The starting design is a nanobody that sits against a largely helical surface of an OsmC family peroxiredoxin from a Spirochaetaceae bacterium. All the structures and binding effects described here come from computation rather than measurement.

Target sequence: MSYDTRAEYKDGMAFDVDLGGHDLRVDAGTDHGGRNYGPTPRSMMLAALSGCTGMDVVAILRKMQMPYDSFAIEVRADSADQHPHVYTAVTVRYLFSGQKVEREKVEKAVTLSLDRYCPVAATLRHTARIDYEIVINQ

Starting nanobody: QVQLAESGGGLVQPGGSLRLSCSASGGIDGLFTMGWYRQAPGKQRELVASIIITDSKLTNYADSVKGRFTISRDNVEKRVYLEMNNLKPEDTAVYYCNASEIFTDYWGQGTQVTVSS

Backbone model:
Amino acid sequence: MSYDTRAEYKDGMAFDVDLGGHDLRVDAGTDHGGRNYGPTPRSMMLAALSGCTGMDVVAILRKMQMPYDSFAIEVRADSADQHPHVYTAVTVRYLFSGQKVEREKVEKAVTLSLDRYCPVAATLRHTARIDYEIVINQ
Amino acid sequence: QVQLAESGGGLVQPGGSLRLSCSASGGIDGLFTMGWYRQAPGKQRELVASIIITDSKLTNYADSVKGRFTISRDNVEKRVYLEMNNLKPEDTAVYYCNASEIFTDYWGQGTQVTVSS
């Protein structure tokens, strides 16, 4: 195999993408000539960030033996006003519930991920400031 | 590949003390935690103590060893120590050094600790 991913044009603005044996579709919104048949390419960058750091945090908290009832990540991003509208600021919100959730352990896992282990965060930092928020039992 | 070198097990009377040591070598730059697990005959391997080895003071202990065991690390090397005080017969087990990356655990060969009167 001579590529890491392959995107094939289908119709309108849609592409079918092979990602290591997983199929997905990207598209544009109807206001940009698409049919909204899949996520936009830009939104996939934010999904990659949340998945990447999310996996780090899960692994680290497992080793710290810190249980939780639920864990979710929300990402907000701002873009530059001029083309090519790169992301300039990203805030990653880590949302936990559970009686045994400890802020110190969560914050250590989050900072280890964002500062050391997450390659998506490191890549995005070339254009964007990345901040985080930790929300526990709200 | 990470290699773990353990030392310090043995036979001790109840109330006694032992110190375990473990060092990690090889491709160690991805390790974020080291620690000790133990397995008694007929039981599952269980965590004894762990410590974040990058730049933190965070430790974690099994309830059964809190106040008796202390994990610490060498500031310069990827090496951890387990000070085991006031040992009890129920602490008898094979103790395994563990080192972890995000998706991978590495294990030592194990060292026997026997607490017997």

Residues are numbered sequentially along each chain, not by an antibody scheme. In CDR1, F32 lies against target I60, K63 and Y117, while D29 and G30 make backbone hydrogen bonds to target R116 and Y117. In CDR2, I52 and L58 meet target M64, and D55 forms a salt bridge with target K108. CDR3 places I102 against target D56, I60 and Y117, and engages target K63 through S100 and D105. Framework residues L47 and N60 reach target Q65 and M64, respectively.

## Round 1: I102→P

The mutation I102→P puts proline in place of the CDR3 isoleucine that touches target D56, I60 and Y117. Once it is introduced, the nanobody is predicted to become a much tighter binder, and this variant becomes the working design.

Proline keeps the contacts with target I60 and Y117 but leaves D56. Binder F103 now reaches target M55 and A59, and binder F32 reaches target L112, although target K63 loses its contact with binder T33 and its hydrogen bond with binder S100. Proline restricts the backbone, so it may hold CDR3 in a shape that seats both phenylalanines well.

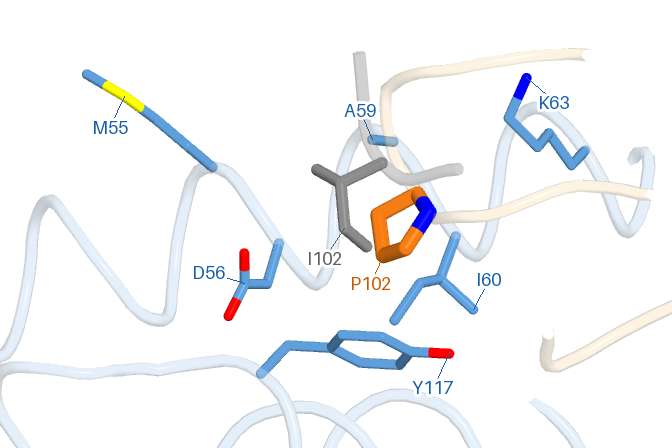
I102→P near target M55, D56, A59, I60, K63 and Y117, with the old side chain gray, the new one orange and target residues blue. These views use one predicted model apiece and draw its polar contacts as dashes; a bond that most other predictions lack is treated as absent in the text.

## Round 2: D29→Q/D55→I/F103→Y

Binder D29 makes a backbone hydrogen bond to target R116, binder D55 pairs with target K108, and binder F103 rests on target M55 and A59. In the working design, D29→Q/D55→I/F103→Y seems highly unfavorable to predicted binding and is dropped.

Q29 keeps the backbone bond, and Y103 adds hydrogen bonds to target M55 and D56, but I55 finds no lasting partner. The lost salt bridge or the cost of burying a hydroxyl could be responsible, though the effects cannot be separated.

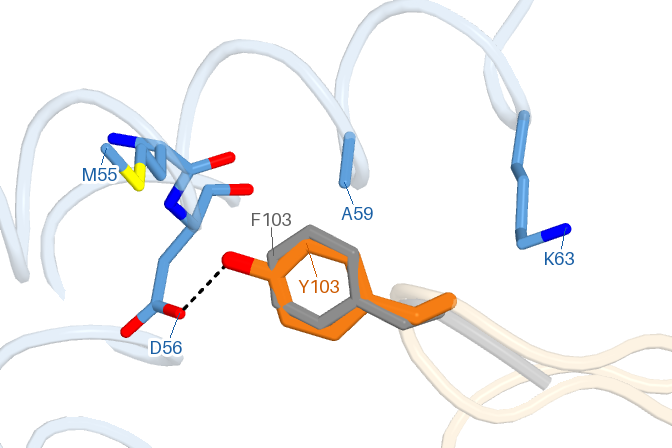
F103→Y beside target M55, D56, A59 and K63.

## Round 3: S100→Y/F103→H/D105→W

Binder S100 touches target K63, binder D105 pairs with that lysine, and binder F103 covers target M55 and A59. With S100→Y/F103→H/D105→W installed, the nanobody is expected to prove a far inferior binder, so the working design stands.

The variant cannot be placed reliably on the target. Two bulky rings may crowd target K63 just as it loses its charge partner, and histidine offers a less hydrophobic surface than phenylalanine.

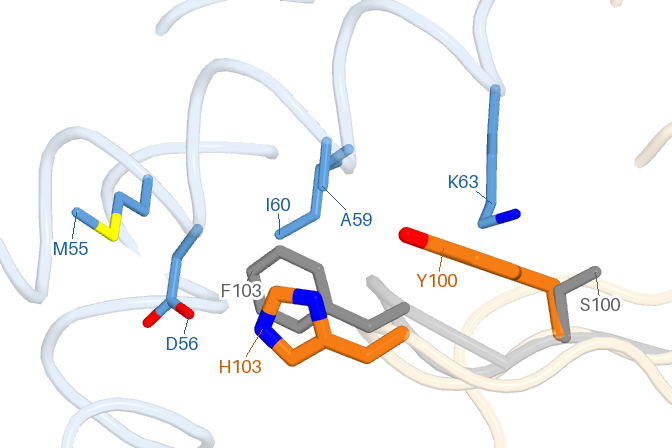
F103→H and S100→Y, overlaid on the earlier pose, near target M55, A59 and K63.

## Round 4: T54→V/S100→G/P102→L

In the working design, T54 hydrogen bonds to target K108, S100 touches target K63, and P102 lies on target I60 and Y117. Once T54→V/S100→G/P102→L is introduced, modelled binding becomes much weaker, and none of these mutations is kept.

V54 turns to target L112 and R116, G100 only grazes target K63, and L102 spreads onto target D56 and A59. Meanwhile, binder D29 and G30 lose their backbone hydrogen bonds. The new packing may come at the price of shifting the nanobody off its CDR1 anchors.

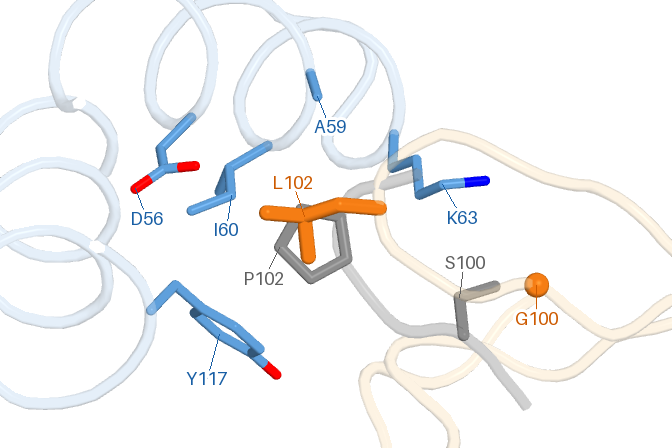
P102→L and S100→G with target D56, A59, I60, K63 and Y117.

## Round 5: F32→Y/P102→D/D105→W

Binder F32 contacts target I60, K63, L112 and Y117. Binder P102 shares target I60 and Y117, and binder D105 pairs with target K63. The prediction for F32→Y/P102→D/D105→W is strongly unfavorable to binding, and the set is discarded.

No dependable arrangement of the complex emerges. One plausible cost is that a hydroxyl and a carboxylate are brought to a largely nonpolar patch, and another is the removal of a salt bridge.

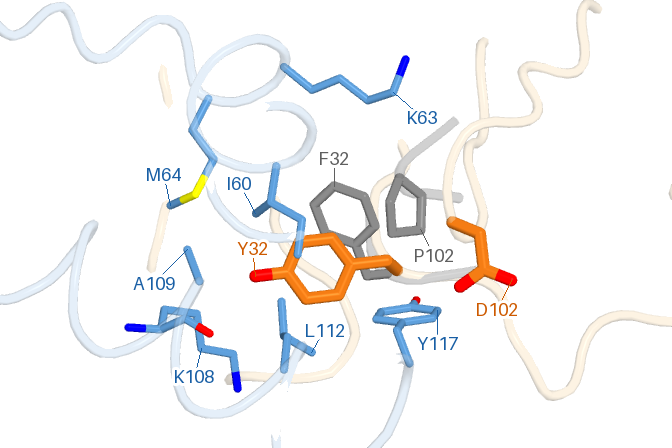
F32→Y and P102→D, overlaid on the earlier pose, near target I60, K63, L112 and Y117.

## Round 6: F32→V

F32→V alone replaces the ring that spans target I60, K63, L112 and Y117. With valine installed, the nanobody is predicted to be an inferior binder, so F32 stays.

Valine reaches only target Y117, and binder L58 also loses touch with target E104. Hydrophobic character alone appears insufficient here, since the side chain probably needs the breadth to bridge several target residues.

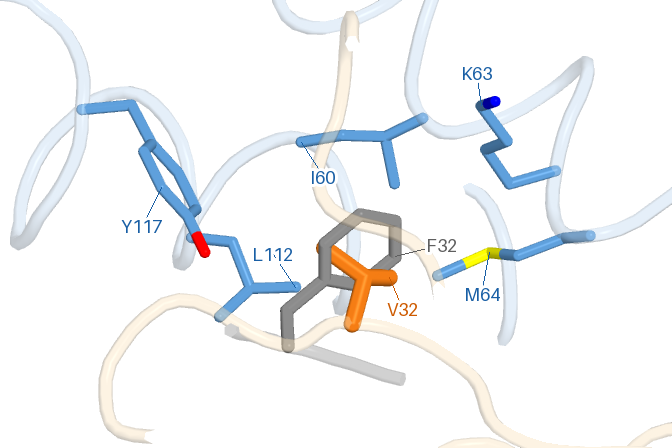
F32→V among target I60, K63, M64, L112 and Y117.

## Round 7: L58→I

L58→I moves the branch point of a CDR2 side chain that rests on target E104 and K108. Once it is introduced, computed binding is neither appreciably tighter nor weaker, and the working design keeps leucine.

Isoleucine holds both contacts and adds target M64. The two isomers presumably cover the aliphatic parts of these target side chains about equally well.

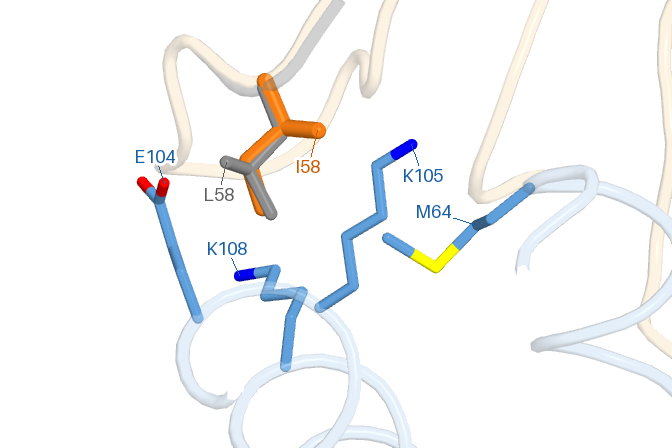
L58→I beside target M64, E104, K105 and K108.

## Round 8: P102→V

P102→V exchanges the proline on target I60 and Y117 for a nonpolar residue of similar size. It seems very unfavorable to modelled binding, and proline is retained.

The variant has no trustworthy bound position, so contacts cannot explain the loss. Because both valine and the original isoleucine fall well short of proline, backbone restraint probably matters more here than hydrophobicity.

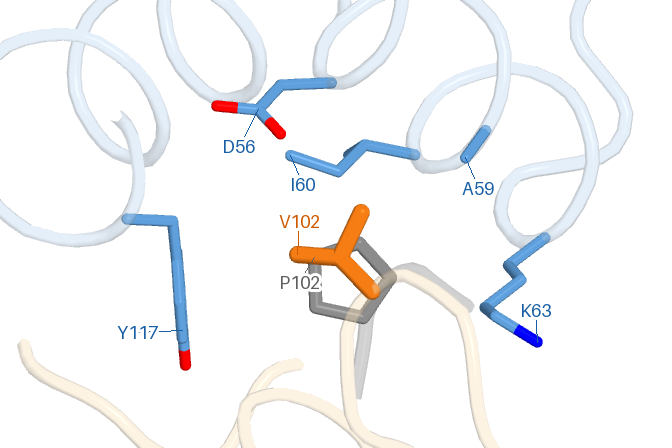
P102→V with target D56, A59, I60, K63 and Y117.

## Round 9: S56→A/L58→I/P102→V

Binder S56 touches target K108, binder L58 touches target E104 and K108, and binder P102 meets target I60 and Y117. With S56→A/L58→I/P102→V installed, the nanobody is expected to bind far less well, and the variant is set aside.

A56 has no persistent contact, while I58 and V102 keep the partners of the residues they replace. Round 8 makes valine the likeliest cause, which suggests that touching the same residues does not reproduce what proline contributes.

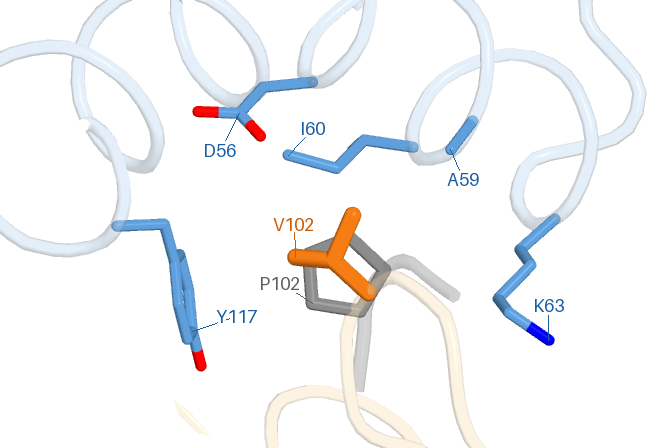
P102→V shown against target D56, A59, I60, K63 and Y117.

## Round 10: I52→E

I52→E puts a charge where CDR2 leans on target M64. Once it is introduced, predicted affinity stays about the same, and I52 remains in the working design.

Glutamate leaves target M64 to lie against target K108 and form a salt bridge with it. The new ion pair may roughly repay the lost nonpolar contact and the cost of stripping water from the carboxylate.

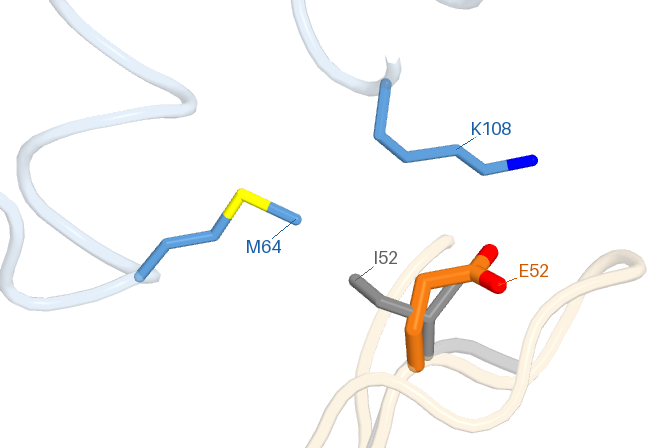
I52→E near target M64 and K108.

## Round 11: I52→Y/P102→E/F103→L

Binder I52 contacts target M64, while binder P102 and F103 together cover target M55, A59, I60 and Y117. In the computed result, I52→Y/P102→E/F103→L is highly unfavorable to binding and is not carried forward.

The bound geometry is too uncertain to interpret. Losing proline may be enough to account for the outcome, and a glutamate near target D56 could add repulsion.

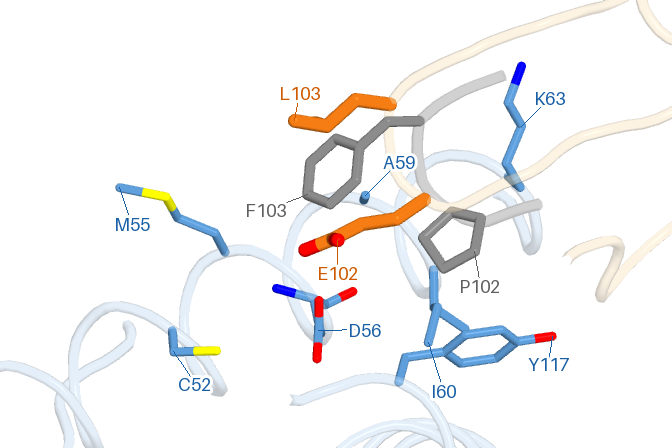
P102→E and F103→L, overlaid on the earlier pose, near target M55, D56, A59, I60 and Y117.

## Round 12: E101→P

E101→P places a second proline in CDR3, at a position that only brushes target K63. With it installed, the nanobody is predicted to be an inferior binder, so E101 stays.

P101 is just as peripheral, and binder T104 gains a backbone hydrogen bond to target K63, so the contacts do not explain the decline. Consecutive prolines may strain the loop.

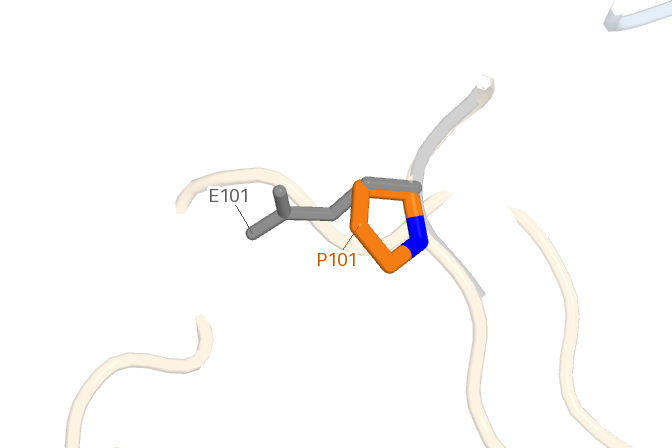
E101→P, with no target residue close enough to be drawn.

## Round 13: G30→M/L31→D/L58→H

Binder G30 makes a backbone hydrogen bond to target Y117, binder L31 skims target R116 and Y117, and binder L58 rests on target E104 and K108. Once G30→M/L31→D/L58→H is introduced, the nanobody is modelled as a much weaker binder, and the working design is unchanged.

No convincing placement on the target is found. Glycine allows backbone angles that other residues resist, so replacing it may distort CDR1, but either of the other mutations could contribute.

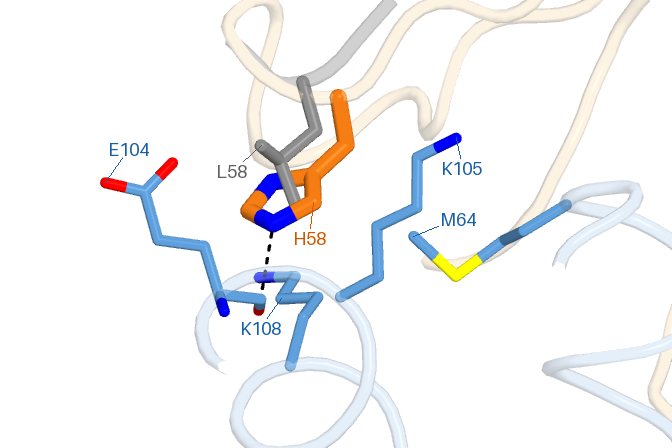
L58→H, overlaid on the earlier pose, beside target M64, E104, K105 and K108.

## Round 14: I52→P/D55→S/F103→V

Binder I52 meets target M64, binder D55 pairs with target K108, and binder F103 lies on target M55 and A59. I52→P/D55→S/F103→V seems strongly unfavorable to predicted binding and is left behind.

The variant's position on the target is unresolved. Proline may disturb the strand leading into CDR2, while the other mutations remove a charge and an aromatic surface.

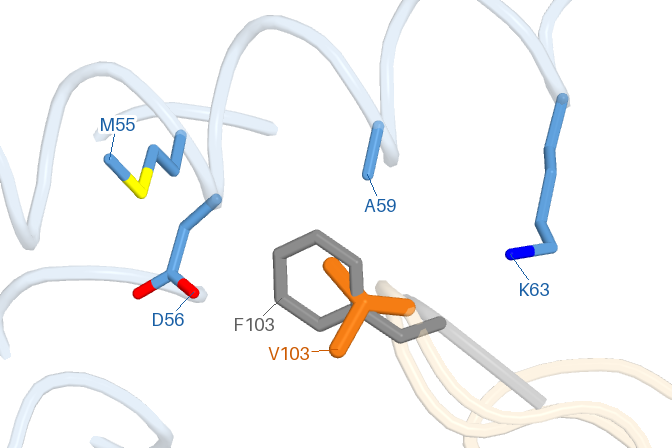
F103→V, overlaid on the earlier pose, near target M55, D56, A59 and K63.

## Round 15: T54→D/L58→I/S100→A

Binder T54 hydrogen bonds to target K108, binder L58 contacts target E104 and K108, and binder S100 touches target K63. With T54→D/L58→I/S100→A installed, the nanobody is expected to prove a superior binder, and all three mutations enter the working design.

D54 forms a salt bridge with target K108, while I58 and A100 preserve the earlier packing. Binder L31 gains a backbone hydrogen bond to target R116, and binder N60 gains a hydrogen bond to target K105. The ion pair is an attractive explanation, especially as L58→I alone changes little, but neither D54 nor A100 is tested by itself.

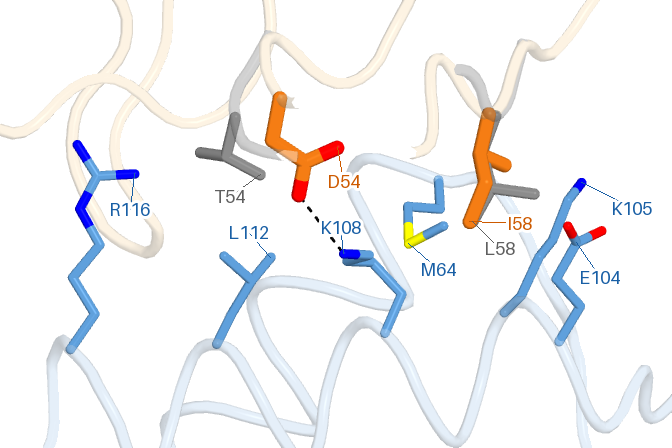
L58→I and T54→D with target M64, E104, K105, K108, L112 and R116.

## Round 16: D29→E

D29→E lengthens the acidic CDR1 residue that makes a backbone hydrogen bond to target R116. Once it is introduced, computed binding is essentially unchanged, and D29 is kept.

Glutamate preserves the bond, which probably depends little on side-chain length.

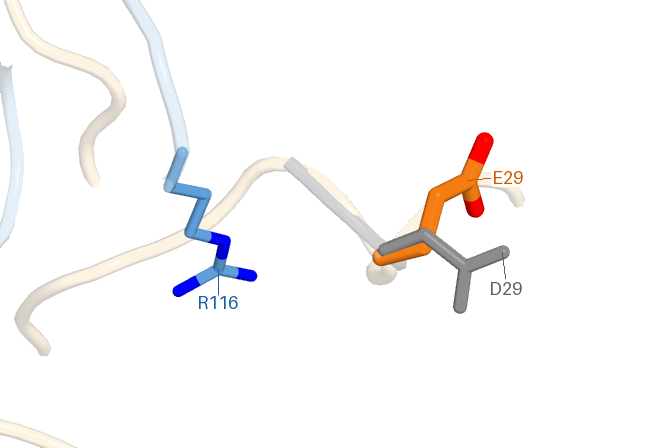
D29→E beside target R116.

## The final design and what the target favors

The best design overall is the one from round 15. It carries T54→D/L58→I/S100→A/I102→P, has a confidently modelled interface, and is predicted to bind far better than the starting nanobody.

Final nanobody: QVQLAESGGGLVQPGGSLRLSCSASGGIDGLFTMGWYRQAPGKQRELVASIIIDDSKITNYADSVKGRFTISRDNVEKRVYLEMNNLKPEDTAVYYCNAAEPFTDYWGQGTQVTVSS

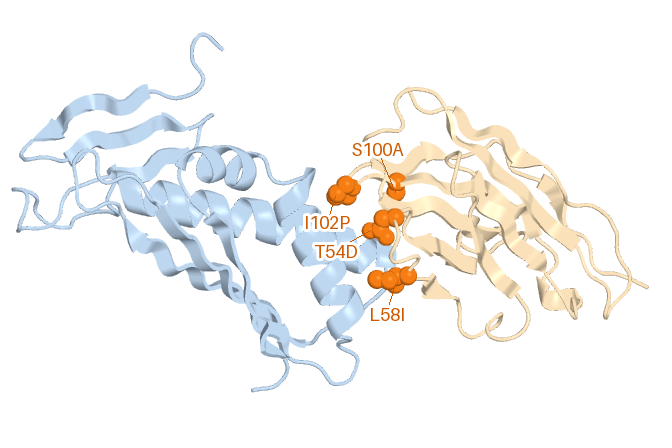
The whole final complex, with the target pale blue, the binder pale orange and the side chains that differ from the start as orange spheres.

Above all, the predictions favor proline at binder position 102, against target I60 and Y117. Around it they favor a broad nonpolar ring at binder position 32, reaching target L112, and probably another at 103, over target M55 and A59, although F103 is changed only in combination.

Beside this nonpolar center, the favored design offers acidic partners to the target's lysines, with binder D54 at target K108 and binder D105 at target K63. It also keeps a small residue at binder position 100 and a CDR1 shape that supports backbone hydrogen bonds with target R116 and Y117. Other binder positions have some latitude: 58 accepts leucine or isoleucine, 52 isoleucine or glutamate, and 29 either acid.

The predictions argue against replacing binder P102, shrinking F32 or adding a proline at 101. Less directly, they also disfavor combinations that crowd target K63, remove a lysine's acidic partner or alter binder G30 and L31.